Biochemist: The target is a cupin domain protein from Gemmata. Its sequence is: MLSALADVLESLPALLDDPTAWDSLIVNRRKPTTYRVFRYLPDGLRISLHKFDPCATHEAYPHPHPWPGAFALLEGSYRMWVGFTPDLESLEPITVTETVLTAGSRYEIIEPRTWHSITPLEECWTVMVNGLPWKERMHGEARKAPRAL

The starting minibinder is: RNLKYAFSEDASPEDRQLGLDYIKDLMDEKLNSPNTLEIEEDGYTKSDPFKDYTDEEIEDLIYDY

Computed backbone of the complex, before any changes:
Amino acid sequence: MLSALADVLESLPALLDDPTAWDSLIVNRRKPTTYRVFRYLPDGLRISLHKFDPCATHEAYPHPHPWPGAFALLEGSYRMWVGFTPDLESLEPITVTETVLTAGSRYEIIEPRTWHSITPLEECWTVMVNGLPWKERMHGEARKAPRAL
Amino acid sequence: RNLKYAFSEDASPEDRQLGLDYIKDLMDEKLNSPNTLEIEEDGYTKSDPFKDYTDEEIEDLIYDY
């Protein structure tokens, strides 16, 4: 995923020249509140540009991803907790690490048993690239996000 | 505009800020669109494009960051 992120970041200026290709949504059911603009590439990768509002550590919620992802911080800092479960059915991850990421940080989550939570310390701006859902977590493998509708 | 180098590891602070401003402008444009207002209601459209998805699938699509 980090190689795909690097390619996306190189192409991003050209991708931004077409604002009609991007859709938007606000995630505000759980913290941090997230403002997203996103698009798909021809190969099925999704690009998301995020703004995160700061939140308290106890408000940030741990979650796994249904797909592999790579992430770049463009502005701001956030604390990230990373956890791991022994299998896909467990809902009680064991802490692996806690770290603070700042502008210029890049990372990937490419293991389906990996959990994380994000506690922005200030307003943050990021780029995320994700692939197709894991076979082990698939919910309608041929489906794309509703963008295609 | 030529943002060619804005997101490279070697970008100057000025070029990085130019790229960030472009992203911020895109975000403001899209979030102020009439179509975005329909999405802000829990991240779903007015139609039900998610009718075949489970609640867990929908949550993963919406809350992913």

What is the site like?

Structural biologist: It spans a largely hydrophobic helical patch, several strands and nearby loops. The binder's Phe7 and first helix cover leucines and tryptophans, while its terminal Tyr65 reaches target Phe52 and neighboring histidines. All structures and outcomes here are computed predictions, not measurements.

Biochemist: With that design as the baseline, what does Tyr5 to Asp do?

Structural biologist: Tyr5 is a loop residue with no lasting target contact. The modelled interface is about as good as before. The pose shifts, but Asp5 finds no partner either.

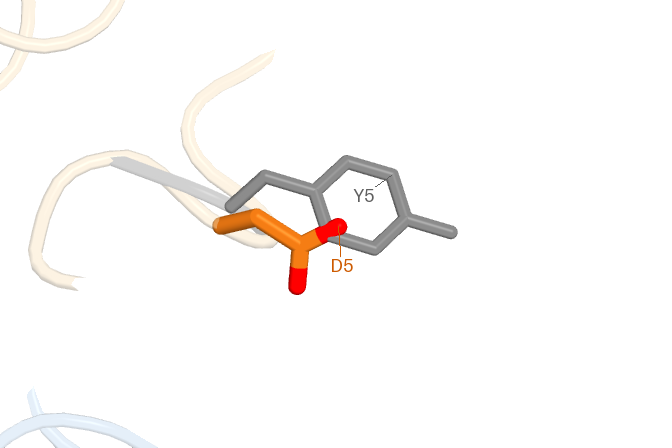
Binder Tyr5 to Asp, old side chain gray and new orange, with no target residue (blue in close-ups) near enough to draw. Throughout, dashed lines are the polar contacts of just the one model drawn; only those that persist from model to model count as bonds in the text.

Biochemist: And Asn35 to Asp?

Structural biologist: Asn35, also in a loop, has no stable hold on the target. Predicted affinity is essentially unchanged. The binder moves somewhat, and Asp35 remains unengaged.

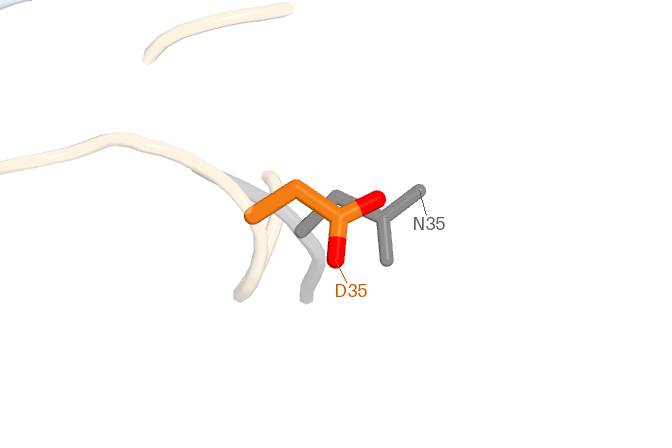
Binder Asn35 to Asp, with no target residue close enough to show.

Biochemist: What about Leu3 to Val?

Structural biologist: This loop leucine grazes target Pro13. The variant scores about level with the baseline. Valine grazes the same proline, and binder Tyr22 gains contact with target Asp17, without evident benefit.

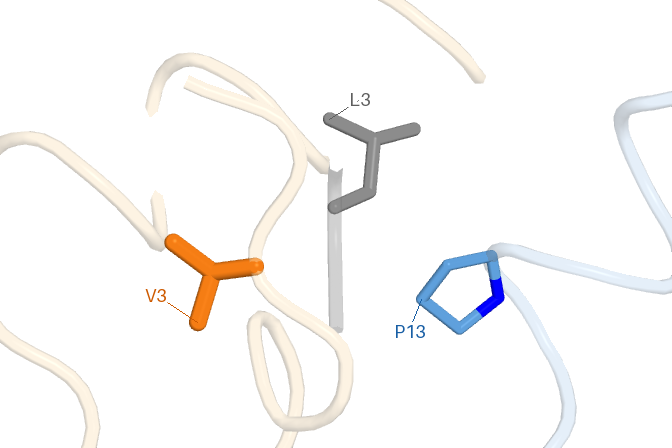
Binder Leu3 to Val beside target Pro13.

Biochemist: Glu56 to Gln?

Structural biologist: Glu56, in the second helix, brushes target His139. The modelled interaction holds steady. The pose shifts and Gln56 has no regular partner, so this charge probably contributes little.

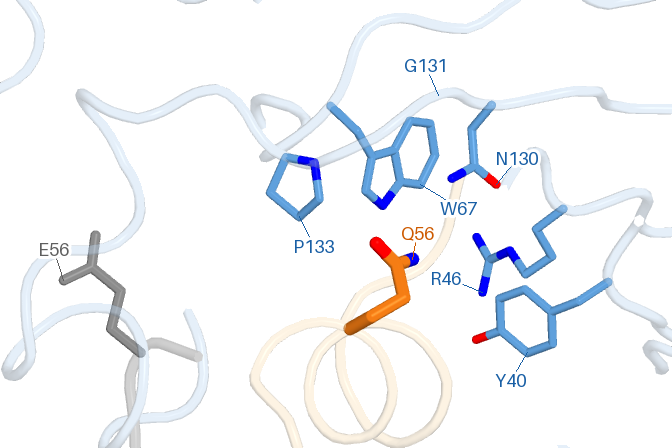
Binder Glu56 to Gln, with target Tyr40, Arg46 and Trp67.

Biochemist: How about Lys30 to His with Glu57 to His?

Structural biologist: Lys30, in the first helix, hydrogen-bonds to target Pro19, Trp22 and Ser24 and rests against Trp22 and Val37. Glu57, in the second, just reaches target Arg143. Predicted affinity hardly moves, so the starting design remains the baseline. In a shifted pose, His57 is free and binder Tyr65 loses its packing with target His63. His30 reproduces lysine's contacts, which may explain the tolerance.

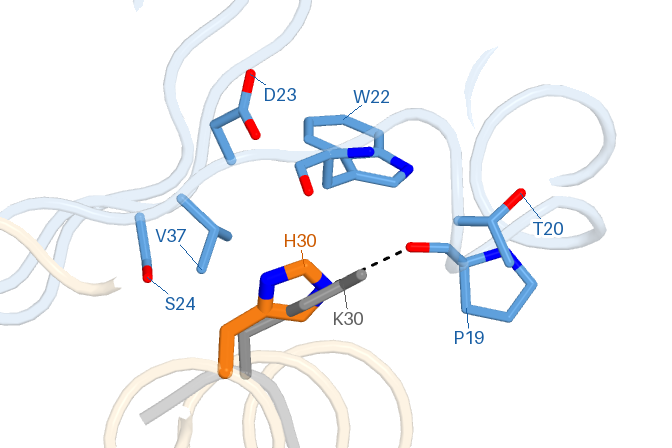
Binder Lys30 to His among target Pro19, Trp22, Ser24 and Val37.

Biochemist: Lys24 to Glu with Met27 to Phe?

Structural biologist: Both lie in the first helix, against target Trp125. Lys24 forms a salt bridge with target Glu75, and Met27 also meets target Tyr35, Arg36, Val37 and His50. The pair is computed to be unfavorable. The binder cannot be placed reliably, so its new contacts are unknown. Repulsion from Glu75 or crowding by the rigid ring could be responsible.

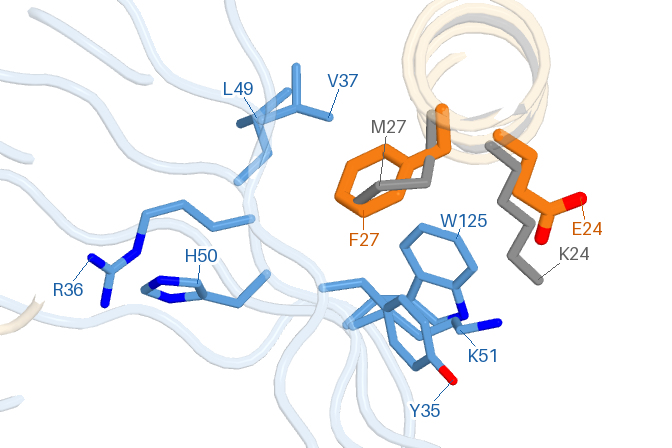
Binder Met27 to Phe and Lys24 to Glu, with target Tyr35, Val37, His50 and Trp125.

Biochemist: What happens with Ser8 to Thr and Phe50 to Ile?

Structural biologist: Neither loop residue consistently touches the target. The modelled interface improves, and this variant becomes the baseline. Thr8 skims target Glu10, while Ile50 lies against target Trp22 and Asp23, with a backbone hydrogen bond to the latter. The pose shifts, and binder Ile39 meets target Val27 and pairs its backbone with target Asn28 and Arg29. That pairing may supply the gain, but neither edit can be credited alone.

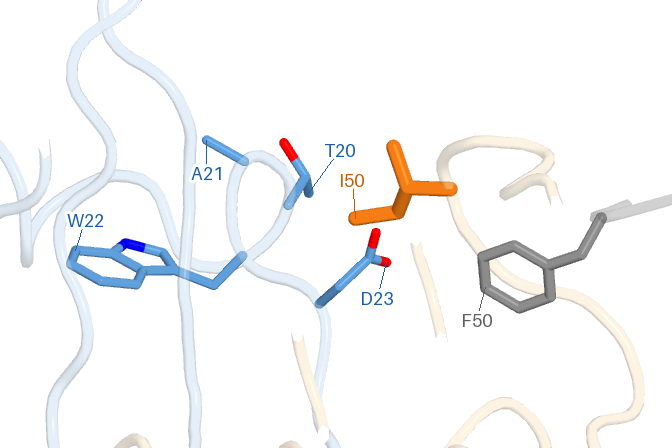
Binder Phe50 to Ile, with target Trp22 and Asp23.

Biochemist: And Glu41 to Asp with Ile50 to Phe?

Structural biologist: Loop residue Glu41 lightly touches target Arg29, and Ile50 has the contacts just described. The modelled interaction gets weaker. Neither new residue engages the target, the pose shifts, and binder Leu37 and Ile39 lose contacts with target Leu25, Val27 and Asn28. Loosening of that strand is a plausible cause.

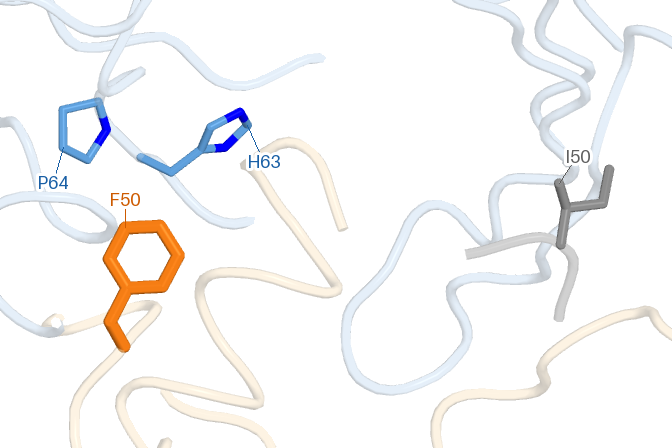
Binder Ile50 to Phe, with target His63 and Pro64.

Biochemist: What of Glu38 to Ile, Glu40 to Ser and Lys51 to Ser?

Structural biologist: Strand residue Glu38 leans on target Ile26. In the loops, Glu40 makes a backbone hydrogen bond to target Arg29, and Lys51 grazes target Asp23 and Tyr40. Predicted affinity is higher, and all three edits enter the baseline. Yet Ile38 and Ser40 make only glancing contacts, Ser51 makes no steady one, and the first helix trades some packing partners. The contacts don't explain this gain.

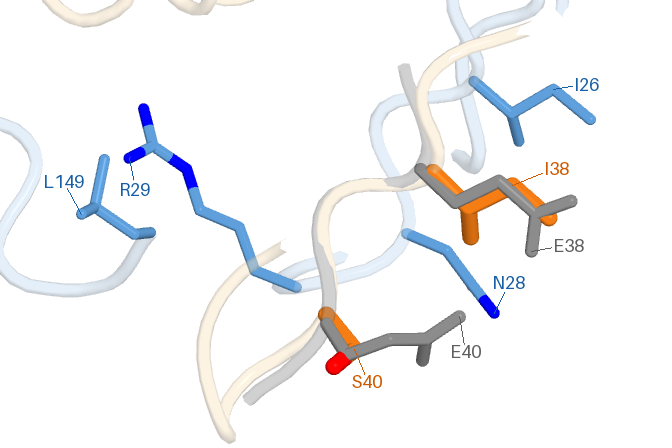
Binder Glu40 to Ser and Glu38 to Ile near target Ile26, Asn28 and Arg29.

Biochemist: Asp42 to Ile with Leu61 to Asn?

Structural biologist: Asp42 is an unengaged loop residue. Leu61, in the second helix, sits against target Phe38 and Arg46, with a backbone hydrogen bond to target Arg36. The modelled interface deteriorates sharply. The binder adopts a different pose, with Ile42 on target Val96 and Asn61 on target Pro66. Lost leucine packing or a new hydrophobic spot might drive the rearrangement.

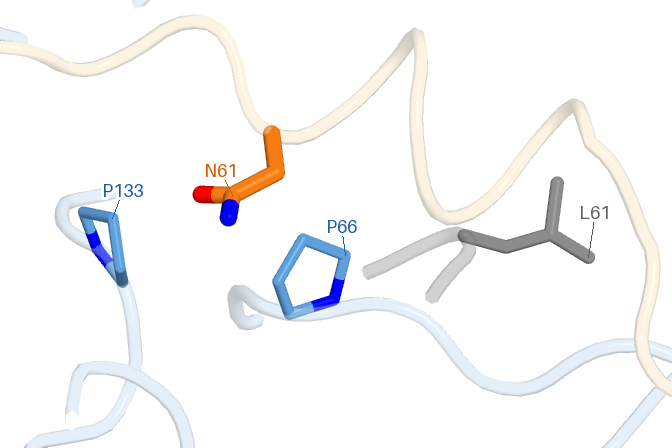
Binder Leu61 to Asn, with target Pro66 and Pro133.

Biochemist: How do Leu3 to Ile, Lys30 to Pro and Tyr65 to Arg fare?

Structural biologist: Leu3 and Lys30 have their earlier contacts. Tyr65 nestles among target Pro32, Phe52, His63 and Ile118, with backbone hydrogen bonds to target His65 and His116. Predicted affinity is far lower. Ile3 rests on target Pro13, Pro30 keeps only the bond to target Ser24, and Arg65 turns toward target Arg30, Lys31 and Thr34, still touching Pro32 and Phe52. Proline may disturb the helix, and arginine probably fills the tyrosine's pocket poorly, but their effects cannot be separated.

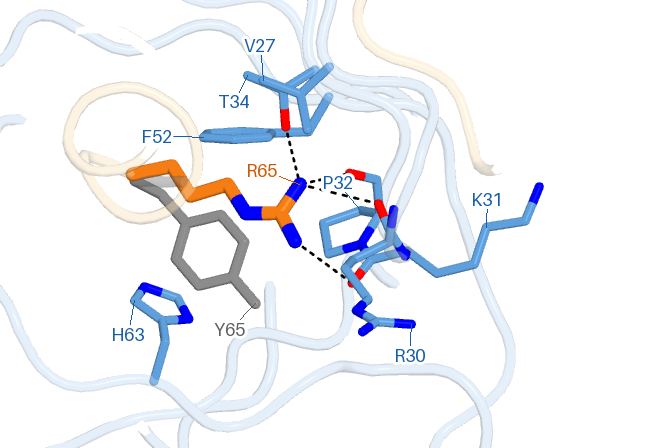
Binder Tyr65 to Arg among target Arg30, Pro32, Thr34 and Phe52.

Biochemist: Leu26 to Phe?

Structural biologist: From the first helix, Leu26 contacts target Pro19 and Trp22. The score is much the same. The ring also reaches target Leu16, Val37 and Leu49, but binder Phe7 and Ile23 lose their hold on Leu16, so gains and losses may cancel.

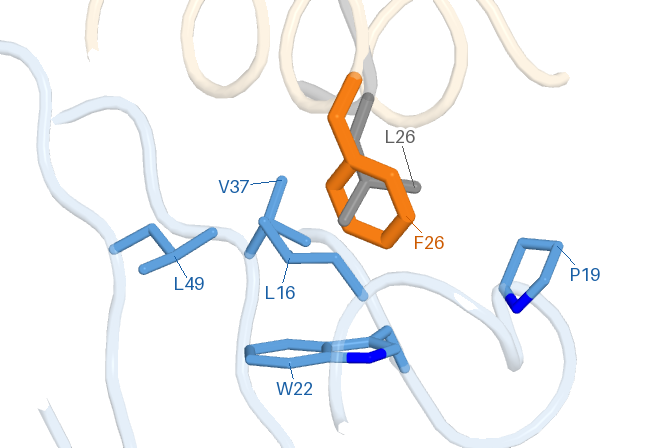
Binder Leu26 to Phe among target Leu16, Pro19, Trp22, Val37 and Leu49.

Biochemist: And Ile38 to Val?

Structural biologist: Ile38 only brushes target Ile26. Predicted affinity stays about level. Valine does likewise, suggesting the extra carbon is dispensable.

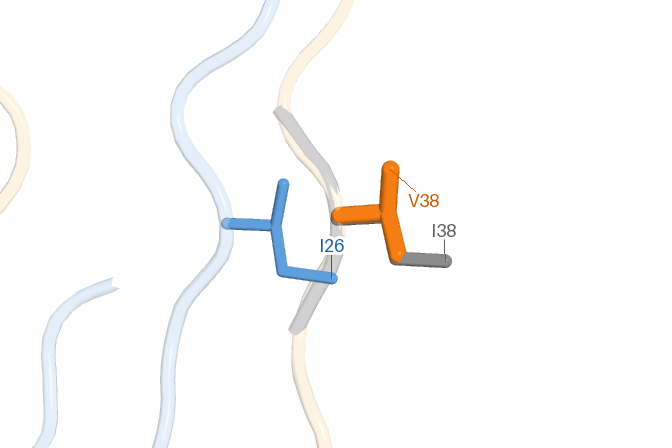
Binder Ile38 to Val beside target Ile26.

Biochemist: What about Asp60 to Leu with Leu61 to Gln?

Structural biologist: Asp60, in the second helix, forms a salt bridge with target Arg46 and a hydrogen bond with target Trp67. Leu61 still lies against target Phe38 and Arg46. The modelled interaction is comparable, and the baseline stands. Leu60 settles on target Pro66 and Trp67, while Gln61 touches target Leu25 and hydrogen-bonds to Arg36 and Arg46. The neighbors seem to swap polar and nonpolar roles.

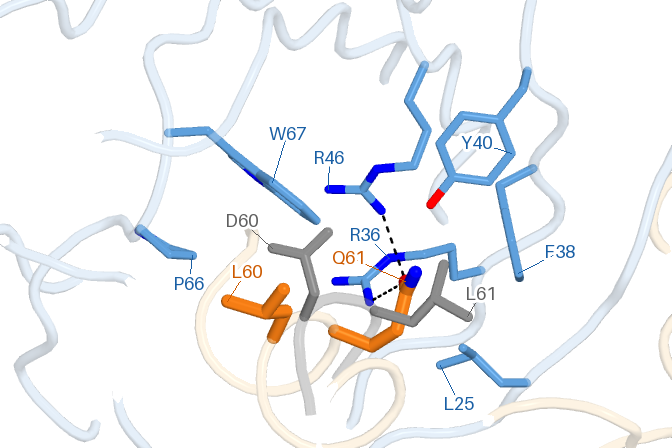
Binder Leu61 to Gln and Asp60 to Leu, with target Arg36, Arg46, Pro66 and Trp67.

Biochemist: Thr36 to Tyr with Ser40 to Met?

Structural biologist: Loop residue Thr36 hydrogen-bonds to target Ser24 and fits against it, Leu25 and Ile26. Ser40 skims target Asn28 and Arg29. The variant is inferior by the score. Tyr36 retains only packing with Ser24, Met40 stays peripheral, and the first helix exchanges some contacts. Losing threonine's close fit is a likely cause, though that edit isn't isolated.

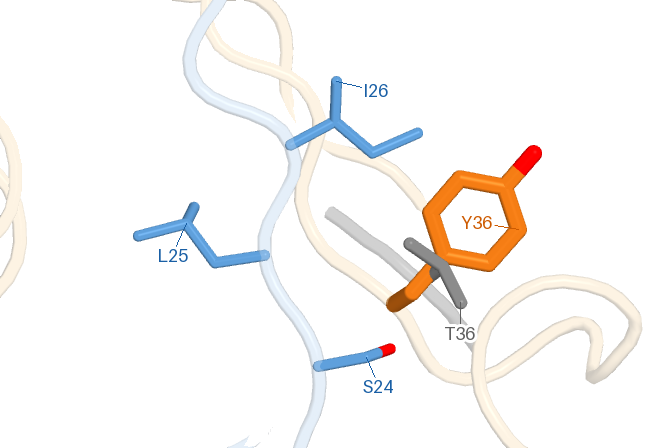
Binder Thr36 to Tyr beside target Ser24, Leu25 and Ile26.

Biochemist: And Ile50 to Phe by itself?

Structural biologist: In this baseline, Ile50 makes only faint contact with target Asp23, Ser24 and Phe38. The modelled interaction gets much stronger, and the edit is kept. Phe50 presses against target Ser24 and Phe38. Binder Thr8 now packs against target Glu10 and Tyr65 adds a backbone hydrogen bond to target His63, although binder Tyr53 leaves Phe38. The ring probably fills space that isoleucine cannot. Phenylalanine here found no partner in earlier designs, so its value seems to depend on the surrounding sequence and pose.

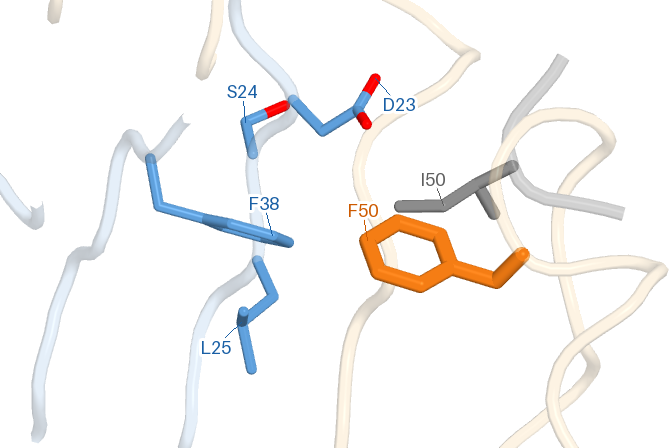
Binder Ile50 to Phe, with target Asp23, Ser24, Leu25 and Phe38.

Biochemist: Which design is best overall?

Structural biologist: That variant: RNLKYAFTEDASPEDRQLGLDYIKDLMDEKLNSPNTLIISEDGYTKSDPFSDYTDEEIEDLIYDY

It carries Ser8 to Thr, Glu38 to Ile, Glu40 to Ser and Lys51 to Ser, with Phe50 restored. It is far superior to the start by the score, and its interface is predicted with confidence.

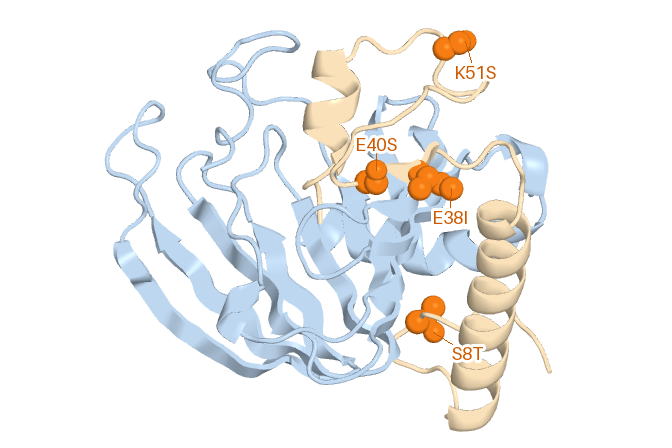
The final complex, target pale blue and binder pale orange, with side chains that differ from the start as orange spheres.

Biochemist: So what does this target want from a binder?

Structural biologist: The predictions favor a hydrophobic face, here binder Phe7, Leu20, Ile23, Leu26, Met27 and Leu31, with Lys24 opposite target Glu75 and a hydrogen-bond donor, lysine or histidine, at position 30. They favor small, polar Thr36 leading into a strand whose Leu37 and Ile39 pair with the target backbone from Ser24 to Asn28. In this pose, binder position 50 suits an aromatic ring against target Phe38. At the binder's tail, Asp64 pairs with target Arg46 and Tyr65 fills the pocket by target Phe52. Several of these roles rest on modelled contacts alone.

The combinations to avoid put an acid at binder position 24 with a ring at 27, proline at 30 with arginine at 65, bulky residues at 36 and 40, or isoleucine at 42 with asparagine at 61. Aspartate at 41 also warrants caution, having appeared only in a variant with looser strand pairing and lower predicted affinity.